The target is a colicin D immunity protein domain-containing protein from Actinomycetota.

Target sequence: MGKQWWSSWVLAVTPYGVLLRLLIDGRISGEEFEVVFLPLYKKDSTQWSPEIFDVLDGLFADVDDFCSDPDLLIKVGGIDELELRRRATLAFERLSALAG

Starting nanobody, numbered sequentially rather than by an antibody scheme: QVQLVESGGGLVQPGGSLRLSCAASGFLENFILMNWYRQVPGQGLEWVTSITYFGATAYADSVKGRFTVSRDNPKSTVSLQMNSLKPEDTGVYYCMAIDLDDYYEEHWGQGTQVTVSS

The predicted pose of the binder on its target:
């Protein structure tokens, strides 16, 4: 049987996992995810392993590229909510494997 | 600064119910994420459930369908309704909040003991 991704080792990662799960499941929008994720990540002083850091920093870049306005998205070439949700799924899978 | 106090723990038989409460000294609107964790004997802390600033809830698979988290902003409390309790739910339950004003500052309560035993 598999280990739960929210084991005690994953404790410091758990808030990110919760937000990702909510976004993936459609329980929050990309905008709601951004509002919580950005301040959480920007002030996080945890010394992450290189592998976990790469996931979180990549997710930060994805959120920075996210644009909910379709007219602006066409102009600046970011990612929409569907693509953000795809990247969030990959990030969640990586964190589950690395932190578990 | 922020203080969290858990209450409502106790001894209950399998299949029973308990309602835990987490009282916060500040306004709940300042907490982007409110969480329940539990310390199971002989194991590390285990995440149980979370409720966001927006009221969205998430649950560990082991408690989904049996536990319900809610918040009461006027009373500055977060509650955890625990139904159909099992012996494996035994542990010390901690409330934890992440403060918007003090990004990623984790505020932890002292814990409340839940014992599920026949």
């Amino acid at each position: 049987m598999g280990k739960q991704w929210w084991s005690s080792w994953v404790l410091a990662v758990t808030p990110y996992g919760v937000l990702l799960r909510l976004l993936i499941d459609g329980r929050i929008s990309g905008e709601e995810f951004e509002v919580v994720f950005l301040p959480l990540y920007k002030k996080d002083s945890t010394q992450w392993s290189p592998e976990i850091f790469d996931v979180l920093d990549g997710l930060f870049a994805d959120v920075d590229d996210f644009c909910s306005d379709p007219d602006l998205l066409i102009k600046v070439g970011g990612i929409d909510e569907l693509e953000l949700r795809r990247r969030a799924t990959l990030a969640f899978e990586r964190l589950s494997a690395l932190a578990g | 600064q922020v203080q969290l106090v858990e209450s409502g723990g106790g001894l209950v038989q399998p299949g029973g119910s308990l309602r835990l409460s987490c009282a916060a000294s500040g306004f709940l609107e300042n907490f982007i994420l409110m969480n329940w964790y539990r310390q199971v004997p002989g194991q590390g802390l285990e995440w149980v459930t979370s409720i966001t600033y927006f009221g969205a809830t998430a649950y560990a698979d082991s408690v989904k369908g049996r536990f319900t988290v809610s918040r009461d902003n006027p009373k500055s409390t977060v509650s955890l309704q625990m139904n159909s309790l099992k012996p494996e739910d035994t542990g010390v339950y901690y409330c934890m909040a992440i403060d918007l004003d003090d990004y990623y500052e984790e505020h932890w309560g002292q814990g409340t003991q839940v014992t599920v035993s026949s």

All structures and outcomes here are computed predictions, and none has been measured.

What does T57I do to the starting design? The nanobody's T57, in CDR2, hydrogen-bonds to the target's loop residue R27 through both backbone and side chain.

Result: The mutant ranks worse. Isoleucine keeps the backbone bond but has no hydroxyl to make the other, which probably explains the drop.

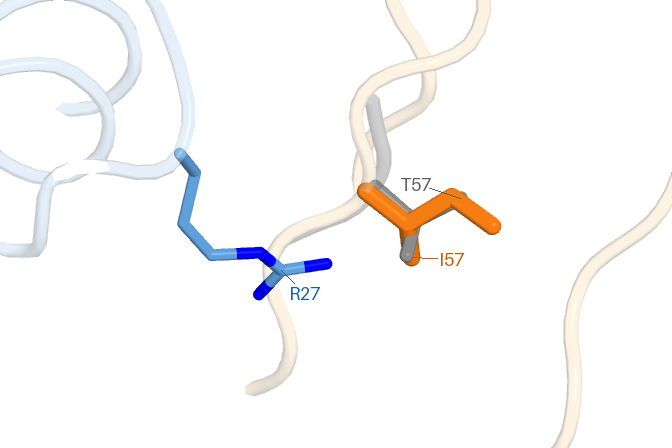
T57I beside target R27, with the old side chain in gray, the new one in orange and target residues in blue. In every panel, a dashed line is a polar contact in that particular model; a bond that most other predictions lack is treated as absent in the text.

What happens with L33R+T57I? Alongside the same CDR2 replacement, this changes L33 in CDR1, which rests against target P15.

Result: Computed binding goes down sharply, and the nanobody has no reliable placement. T57I alone costs less, so arginine probably adds damage by bringing a charge onto a nonpolar patch.

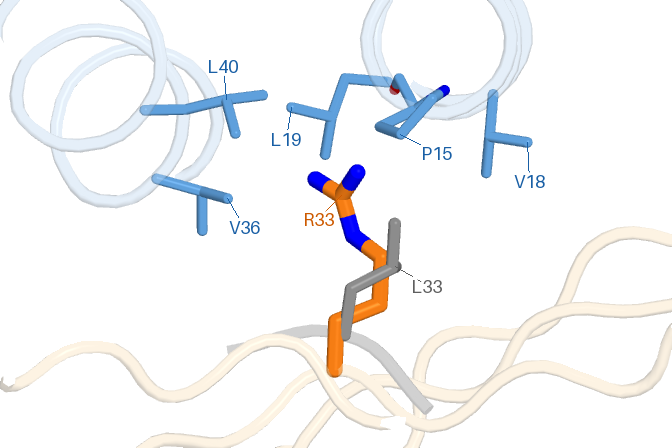
L33R overlaid on the earlier pose, near target P15, V18 and L19.

How does A58F+Y103G fare? A58 in CDR2 contacts target L22, while Y103 in CDR3 only grazes target K43.

Result: It ranks far worse, with no dependable pose. The rigid phenylalanine ring may crowd the target helix, or glycine may loosen CDR3. The pair cannot separate these explanations.

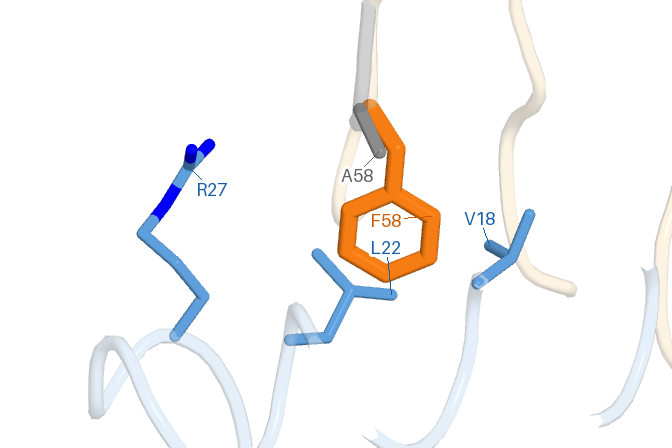
A58F overlaid on the earlier pose, near target V18, L22 and R27.

What is the effect of S50R? The small S50, at the base of CDR2, sits against target V18.

Result: This one replacement sends computed binding far down and leaves the docking uncertain. There is probably too little room for a long, charged side chain against that hydrophobic helix face.

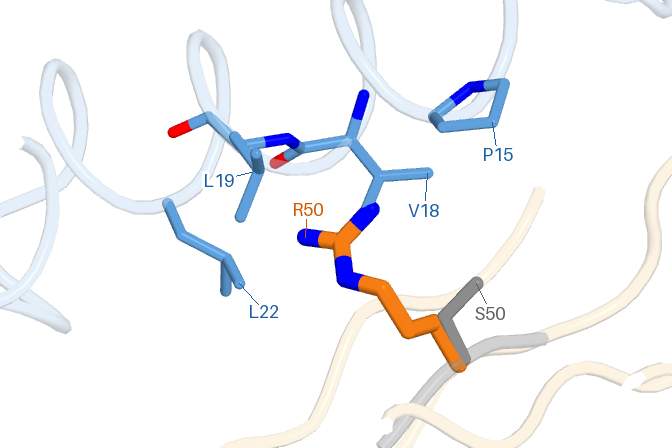
S50R overlaid on the earlier pose, near target P15, V18, L19 and L22.

What about I32L+L33I, which swaps neighboring CDR1 residues? I32 touches target V36, and L33 touches target P15.

Result: The mutant ranks far worse, and no convincing complex emerges. Both positions stay hydrophobic, so shape is the likely issue. Isoleucine branches closer to the backbone than leucine, and the two need not fit the same space.

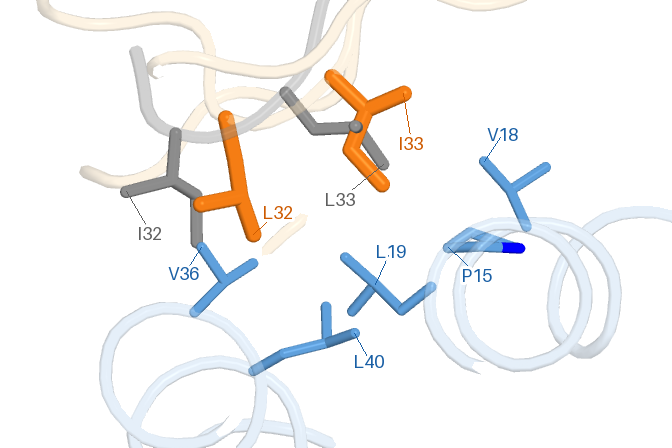
I32L and L33I near target P15, V18, L19, V36 and L40.

How does E29S+A58L compare? E29 in CDR1 has no lasting contact with the target, and A58 offers only a methyl group to target L22.

Result: Computed binding goes up, and this mutant becomes the current lead. L58 reaches target V18 and R21 as well as L22, while S29 stays out of contact. Fuller packing along the helix is a plausible reason, though neither replacement is tested alone.

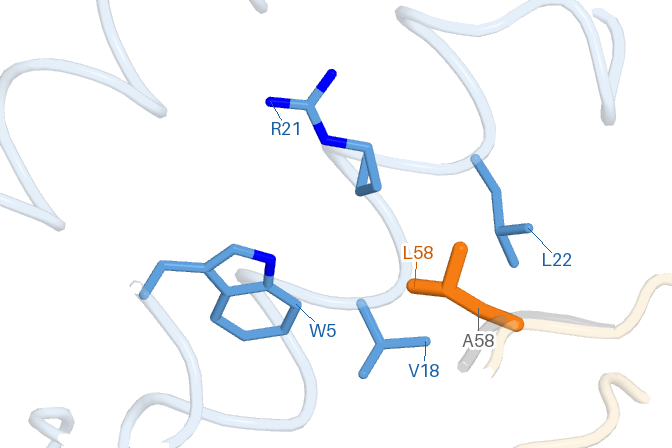
A58L among target W5, V18, R21 and L22.

What does F54I+Y104I do to the current lead? F54 in CDR2 lies against target E32 and V35. Y104 in CDR3 contacts target K43 and D44, with a hydrogen bond between its backbone and that of K43.

Result: It ranks worse. I54 keeps only E32, and I104 just brushes K43, although the nanobody's Y53 picks up target V36. Isoleucine seems to cover less surface than either ring did.

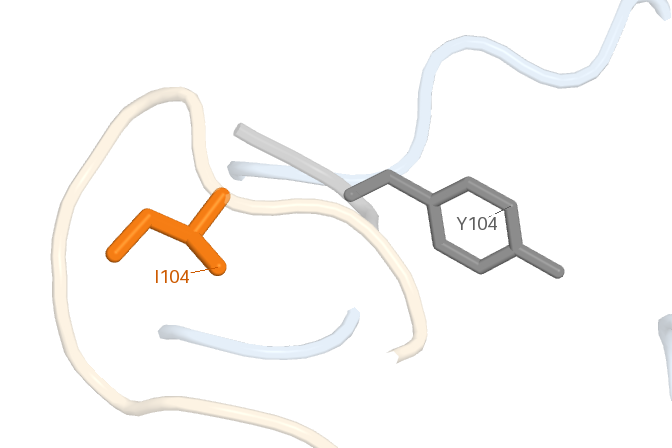
Y104I with the old nanobody overlaid on the new pose, and no target residue near enough to draw.

And Y104Q by itself? This replaces the same tyrosine beside target K43 and D44 with a flexible polar side chain.

Result: Computed binding goes down. Q104 holds no steady contact, and even the backbone bond disappears. In this pose, the ring probably helps seat CDR3 against the target.

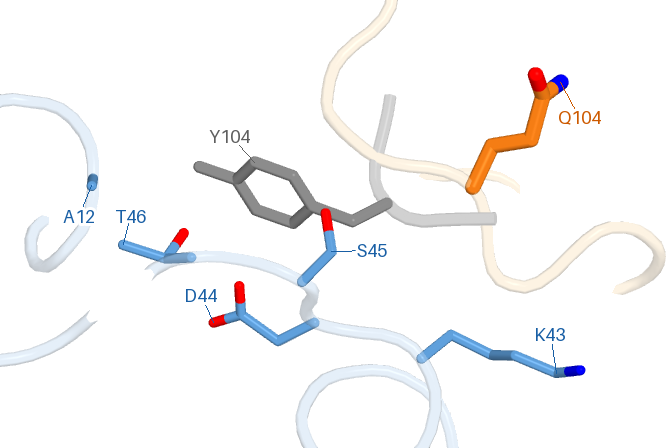
Y104Q near target K43, D44, S45 and T46.

What comes of I32L+E105I? I32 now touches target V36 and L40, while E105 in CDR3 makes no persistent contact.

Result: The mutant ranks better and takes over as the current lead. The pose shifts: L32 meets target V36 and P39, I105 settles against L40, K43 and D44, and the nanobody's I98 loses target P15. Trading an unengaged charge for hydrophobic packing may drive the gain, but the credit belongs to the pair. Leucine is evidently acceptable at 32 here, which casts suspicion on L33I in the earlier swap.

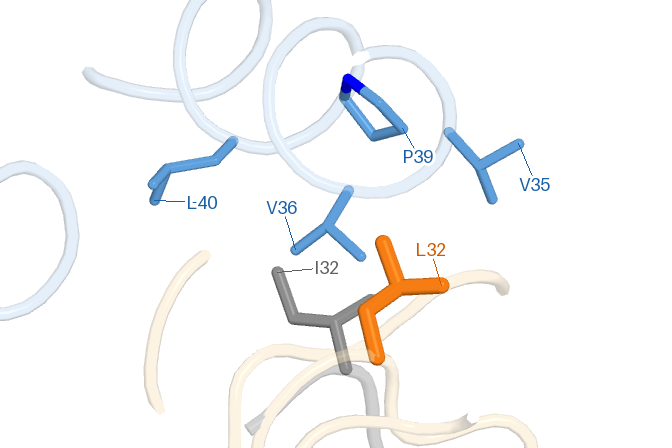
I32L beside target V35, V36, P39 and L40.

What if L32E puts an acid in CDR1? The leucine it replaces lies on target V36 and P39.

Result: Computed binding goes down. E32 of the nanobody finds no stable partner, probably because valine and proline offer nothing to a carboxylate. The nanobody's F31 gains target V35 as F54 loses it, and L100 gains target V36 and L40, but the rearrangement does not compensate.

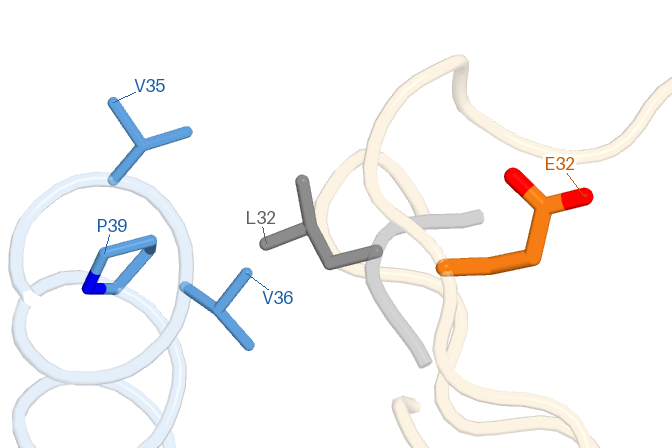
L32E near target V35, V36 and P39.

How does L32I+S50E turn out? It restores the original isoleucine where L32 meets target V36 and P39, and replaces the serine against target V18.

Result: It ranks far worse, without a trustworthy pose. Earlier designs dock with I32, so glutamate is the stronger suspect. Like arginine, it brings extra length and charge to position 50.

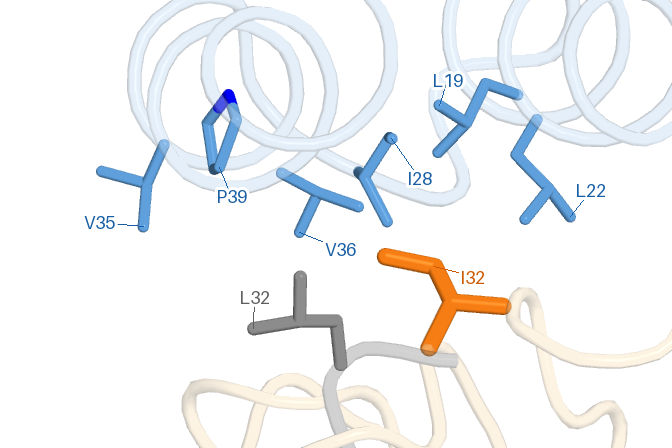
L32I with target V35, V36 and P39 among the residues drawn.

What does F54P+D101I change? F54 covers target E32 and V35, and D101 in CDR3 has only a glancing contact with target K43.

Result: Computed binding falls steeply, and the placement becomes unreliable. Proline removes the aromatic surface and constrains the CDR2 backbone, while isoleucine removes a charge near the target's lysine. Either could contribute.

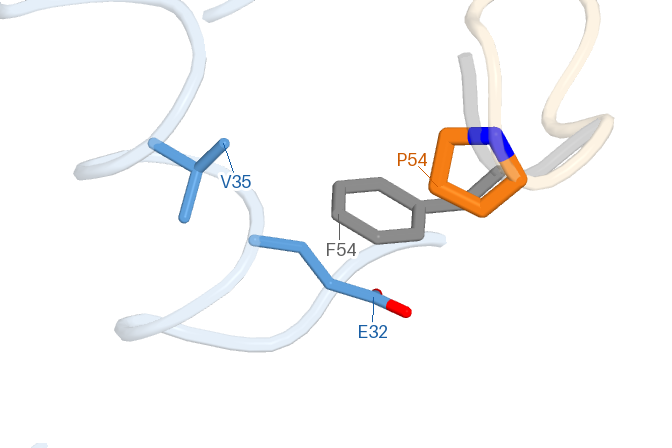
F54P overlaid on the earlier pose, beside target E32 and V35.

How does CDR2 respond to F54V+L58W? The first replacement shrinks the residue on target E32 and V35. The second enlarges the one on target V18, R21 and L22.

Result: The mutant ranks far worse and has no well-defined pose. Valine may cover too little and tryptophan may need too much room. Both aromatics tried at 58 come with large drops, though each has a companion replacement.

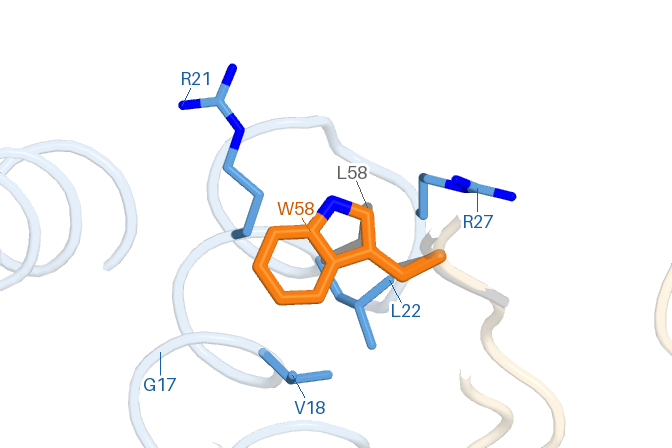
L58W near target V18, R21, L22 and R27.

What about S50Y+E106K? S50 faces target V18, and E106 in CDR3 has no regular target partner.

Result: Computed binding goes down a long way, with no credible docking. Tyrosine is uncharged, so bulk may be what the replacements at 50 have in common. The charge reversal at 106 could also play a part.

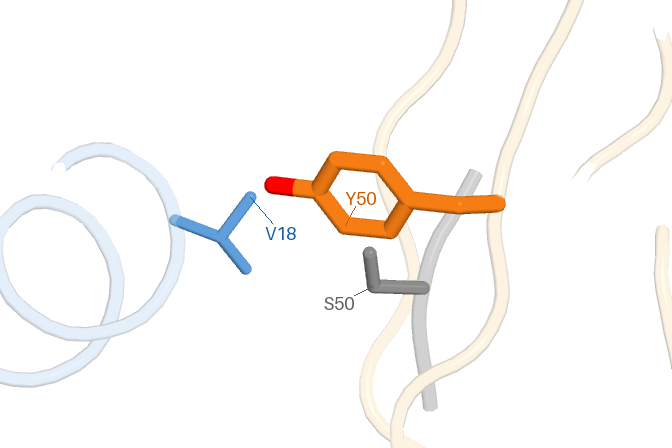
S50Y beside target V18.

Where does F54R+A56L land? F54 rests on target E32 and V35, and nearby A56 touches target L22.

Result: It ranks far worse, and the complex cannot be placed with confidence. Arginine could in principle pair with target E32, but no such benefit appears. Loss of the ring and crowding at 56 are both possible causes.

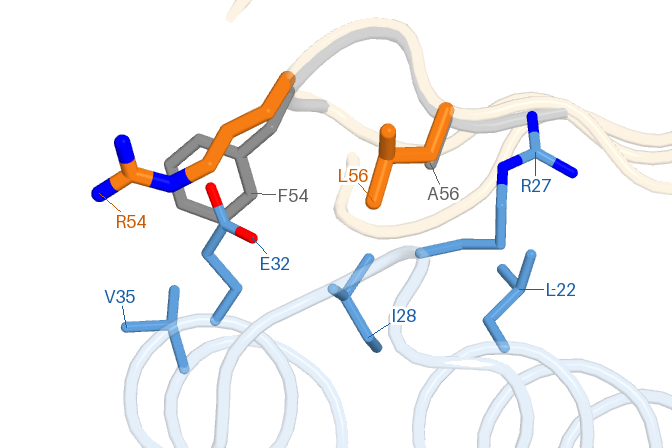
F54R and A56L overlaid on the earlier pose, near target L22, R27, E32 and V35.

What does L100R+E106F do in CDR3? L100 hydrogen-bonds through its backbone to target K43, while E106 has no sustained contact.

Result: Computed binding goes up, making this the current lead. R100 keeps the backbone bond, F106 lies against target L40, and the nanobody's I98 regains target P15. As at 105, an unengaged glutamate gives way to a hydrophobic contact, a likely source of the gain, although arginine's share is unknown.

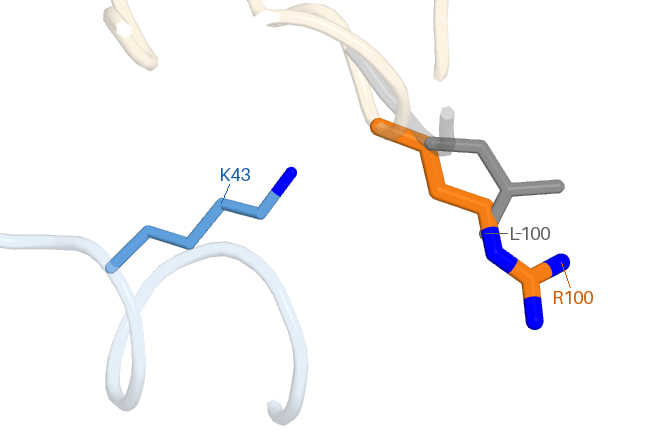
L100R beside target K43.

What happens with Y53I? In the current lead, this CDR2 tyrosine makes no consistent contact with the target.

Result: The mutant ranks better and becomes the current lead. I53 only skims target V36, so the contacts do little to explain the improvement.

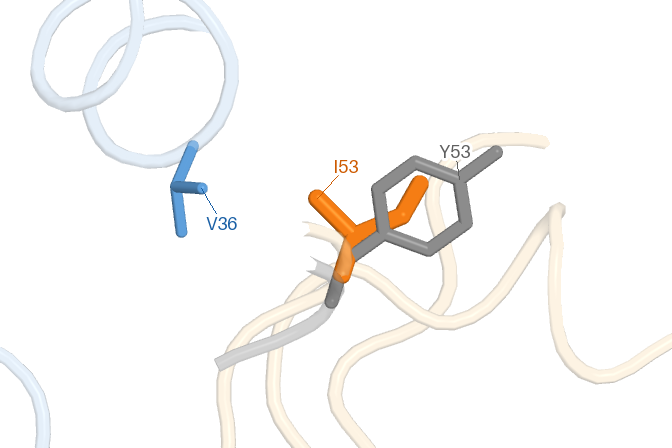
Y53I near target V36.

How does L33F+F54G compare? It adds a ring where L33 meets target P15 and removes the one on target E32 and V35.

Result: Computed binding goes down. F33 spreads across target P15, V18 and L19, while G54 loses contact. Losing the packing at 54 may outweigh any gain at 33, but the phenylalanine's own effect remains unknown.

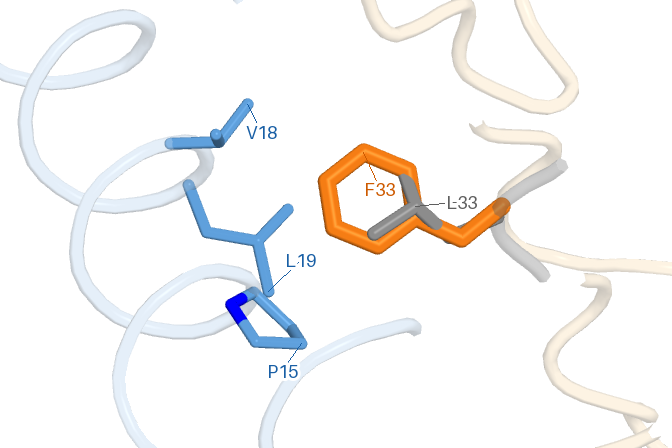
L33F among target P15, V18 and L19.

What is the effect of T52M+T57E in CDR2? T52 lightly touches target L22, and T57 makes a backbone hydrogen bond to target R27.

Result: It ranks worse. M52 reaches target L19, I28 and V36, and E57 keeps the backbone bond without forming a salt bridge to R27. The contacts do not explain the drop, a reminder that touching more of the target need not improve a prediction.

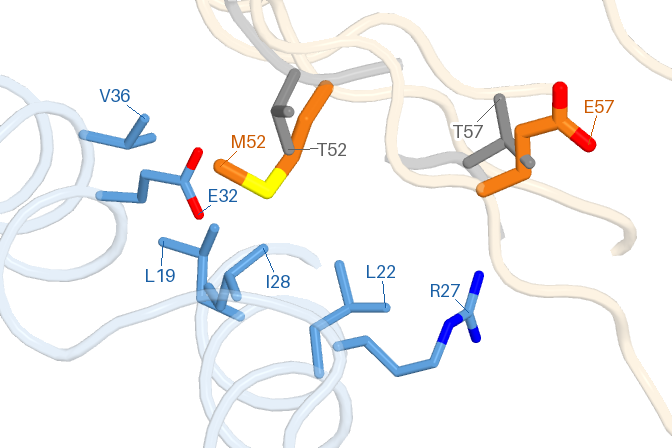
T52M and T57E near target L19, L22, R27, I28 and V36.

The best design overall is therefore the Y53I mutant, carrying E29S+I32L+Y53I+A58L+L100R+E105I+E106F. It ranks far better than the start, and its interface is predicted with confidence.

Final nanobody: QVQLVESGGGLVQPGGSLRLSCAASGFLSNFLLMNWYRQVPGQGLEWVTSITIFGATLYADSVKGRFTVSRDNPKSTVSLQMNSLKPEDTGVYYCMAIDRDDYYIFHWGQGTQVTVSS

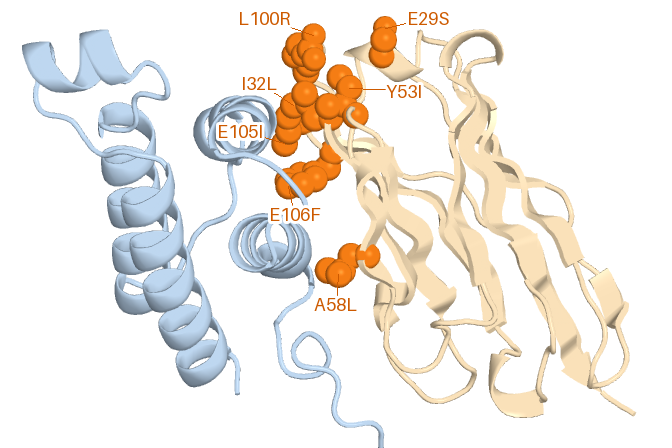
The whole final complex, with the target in pale blue, the nanobody in pale orange and side chains changed from the start as orange spheres.

The predictions favor a mostly hydrophobic binder surface, closely fitted to the target's helices. Along target L11 to L22, the nanobody's framework residues Y37, L45, W47 and W108 provide broad packing, though they were never varied. L33 and I98 meet target P15, small residues at 50 and 56 sit against V18 and L22, and leucine at 58 spans W5, V18, R21 and L22.

Along target E32 to D44, the favored side chains are phenylalanine at 54 against E32 and V35, leucine at 32 against V36 and P39, and hydrophobic residues at 98, 105 and 106 around L40. Isoleucine is preferred to tyrosine at 53. The final design's hydrogen bonds come from the backbone, with T57 holding target R27, and R100 and D102 holding target K43.

The predictions argue against large or charged side chains at 50, charge at 32 or 33, and isoleucine at 57. They also caution against aromatics at 58 and against replacing F54, although that evidence comes entirely from paired replacements.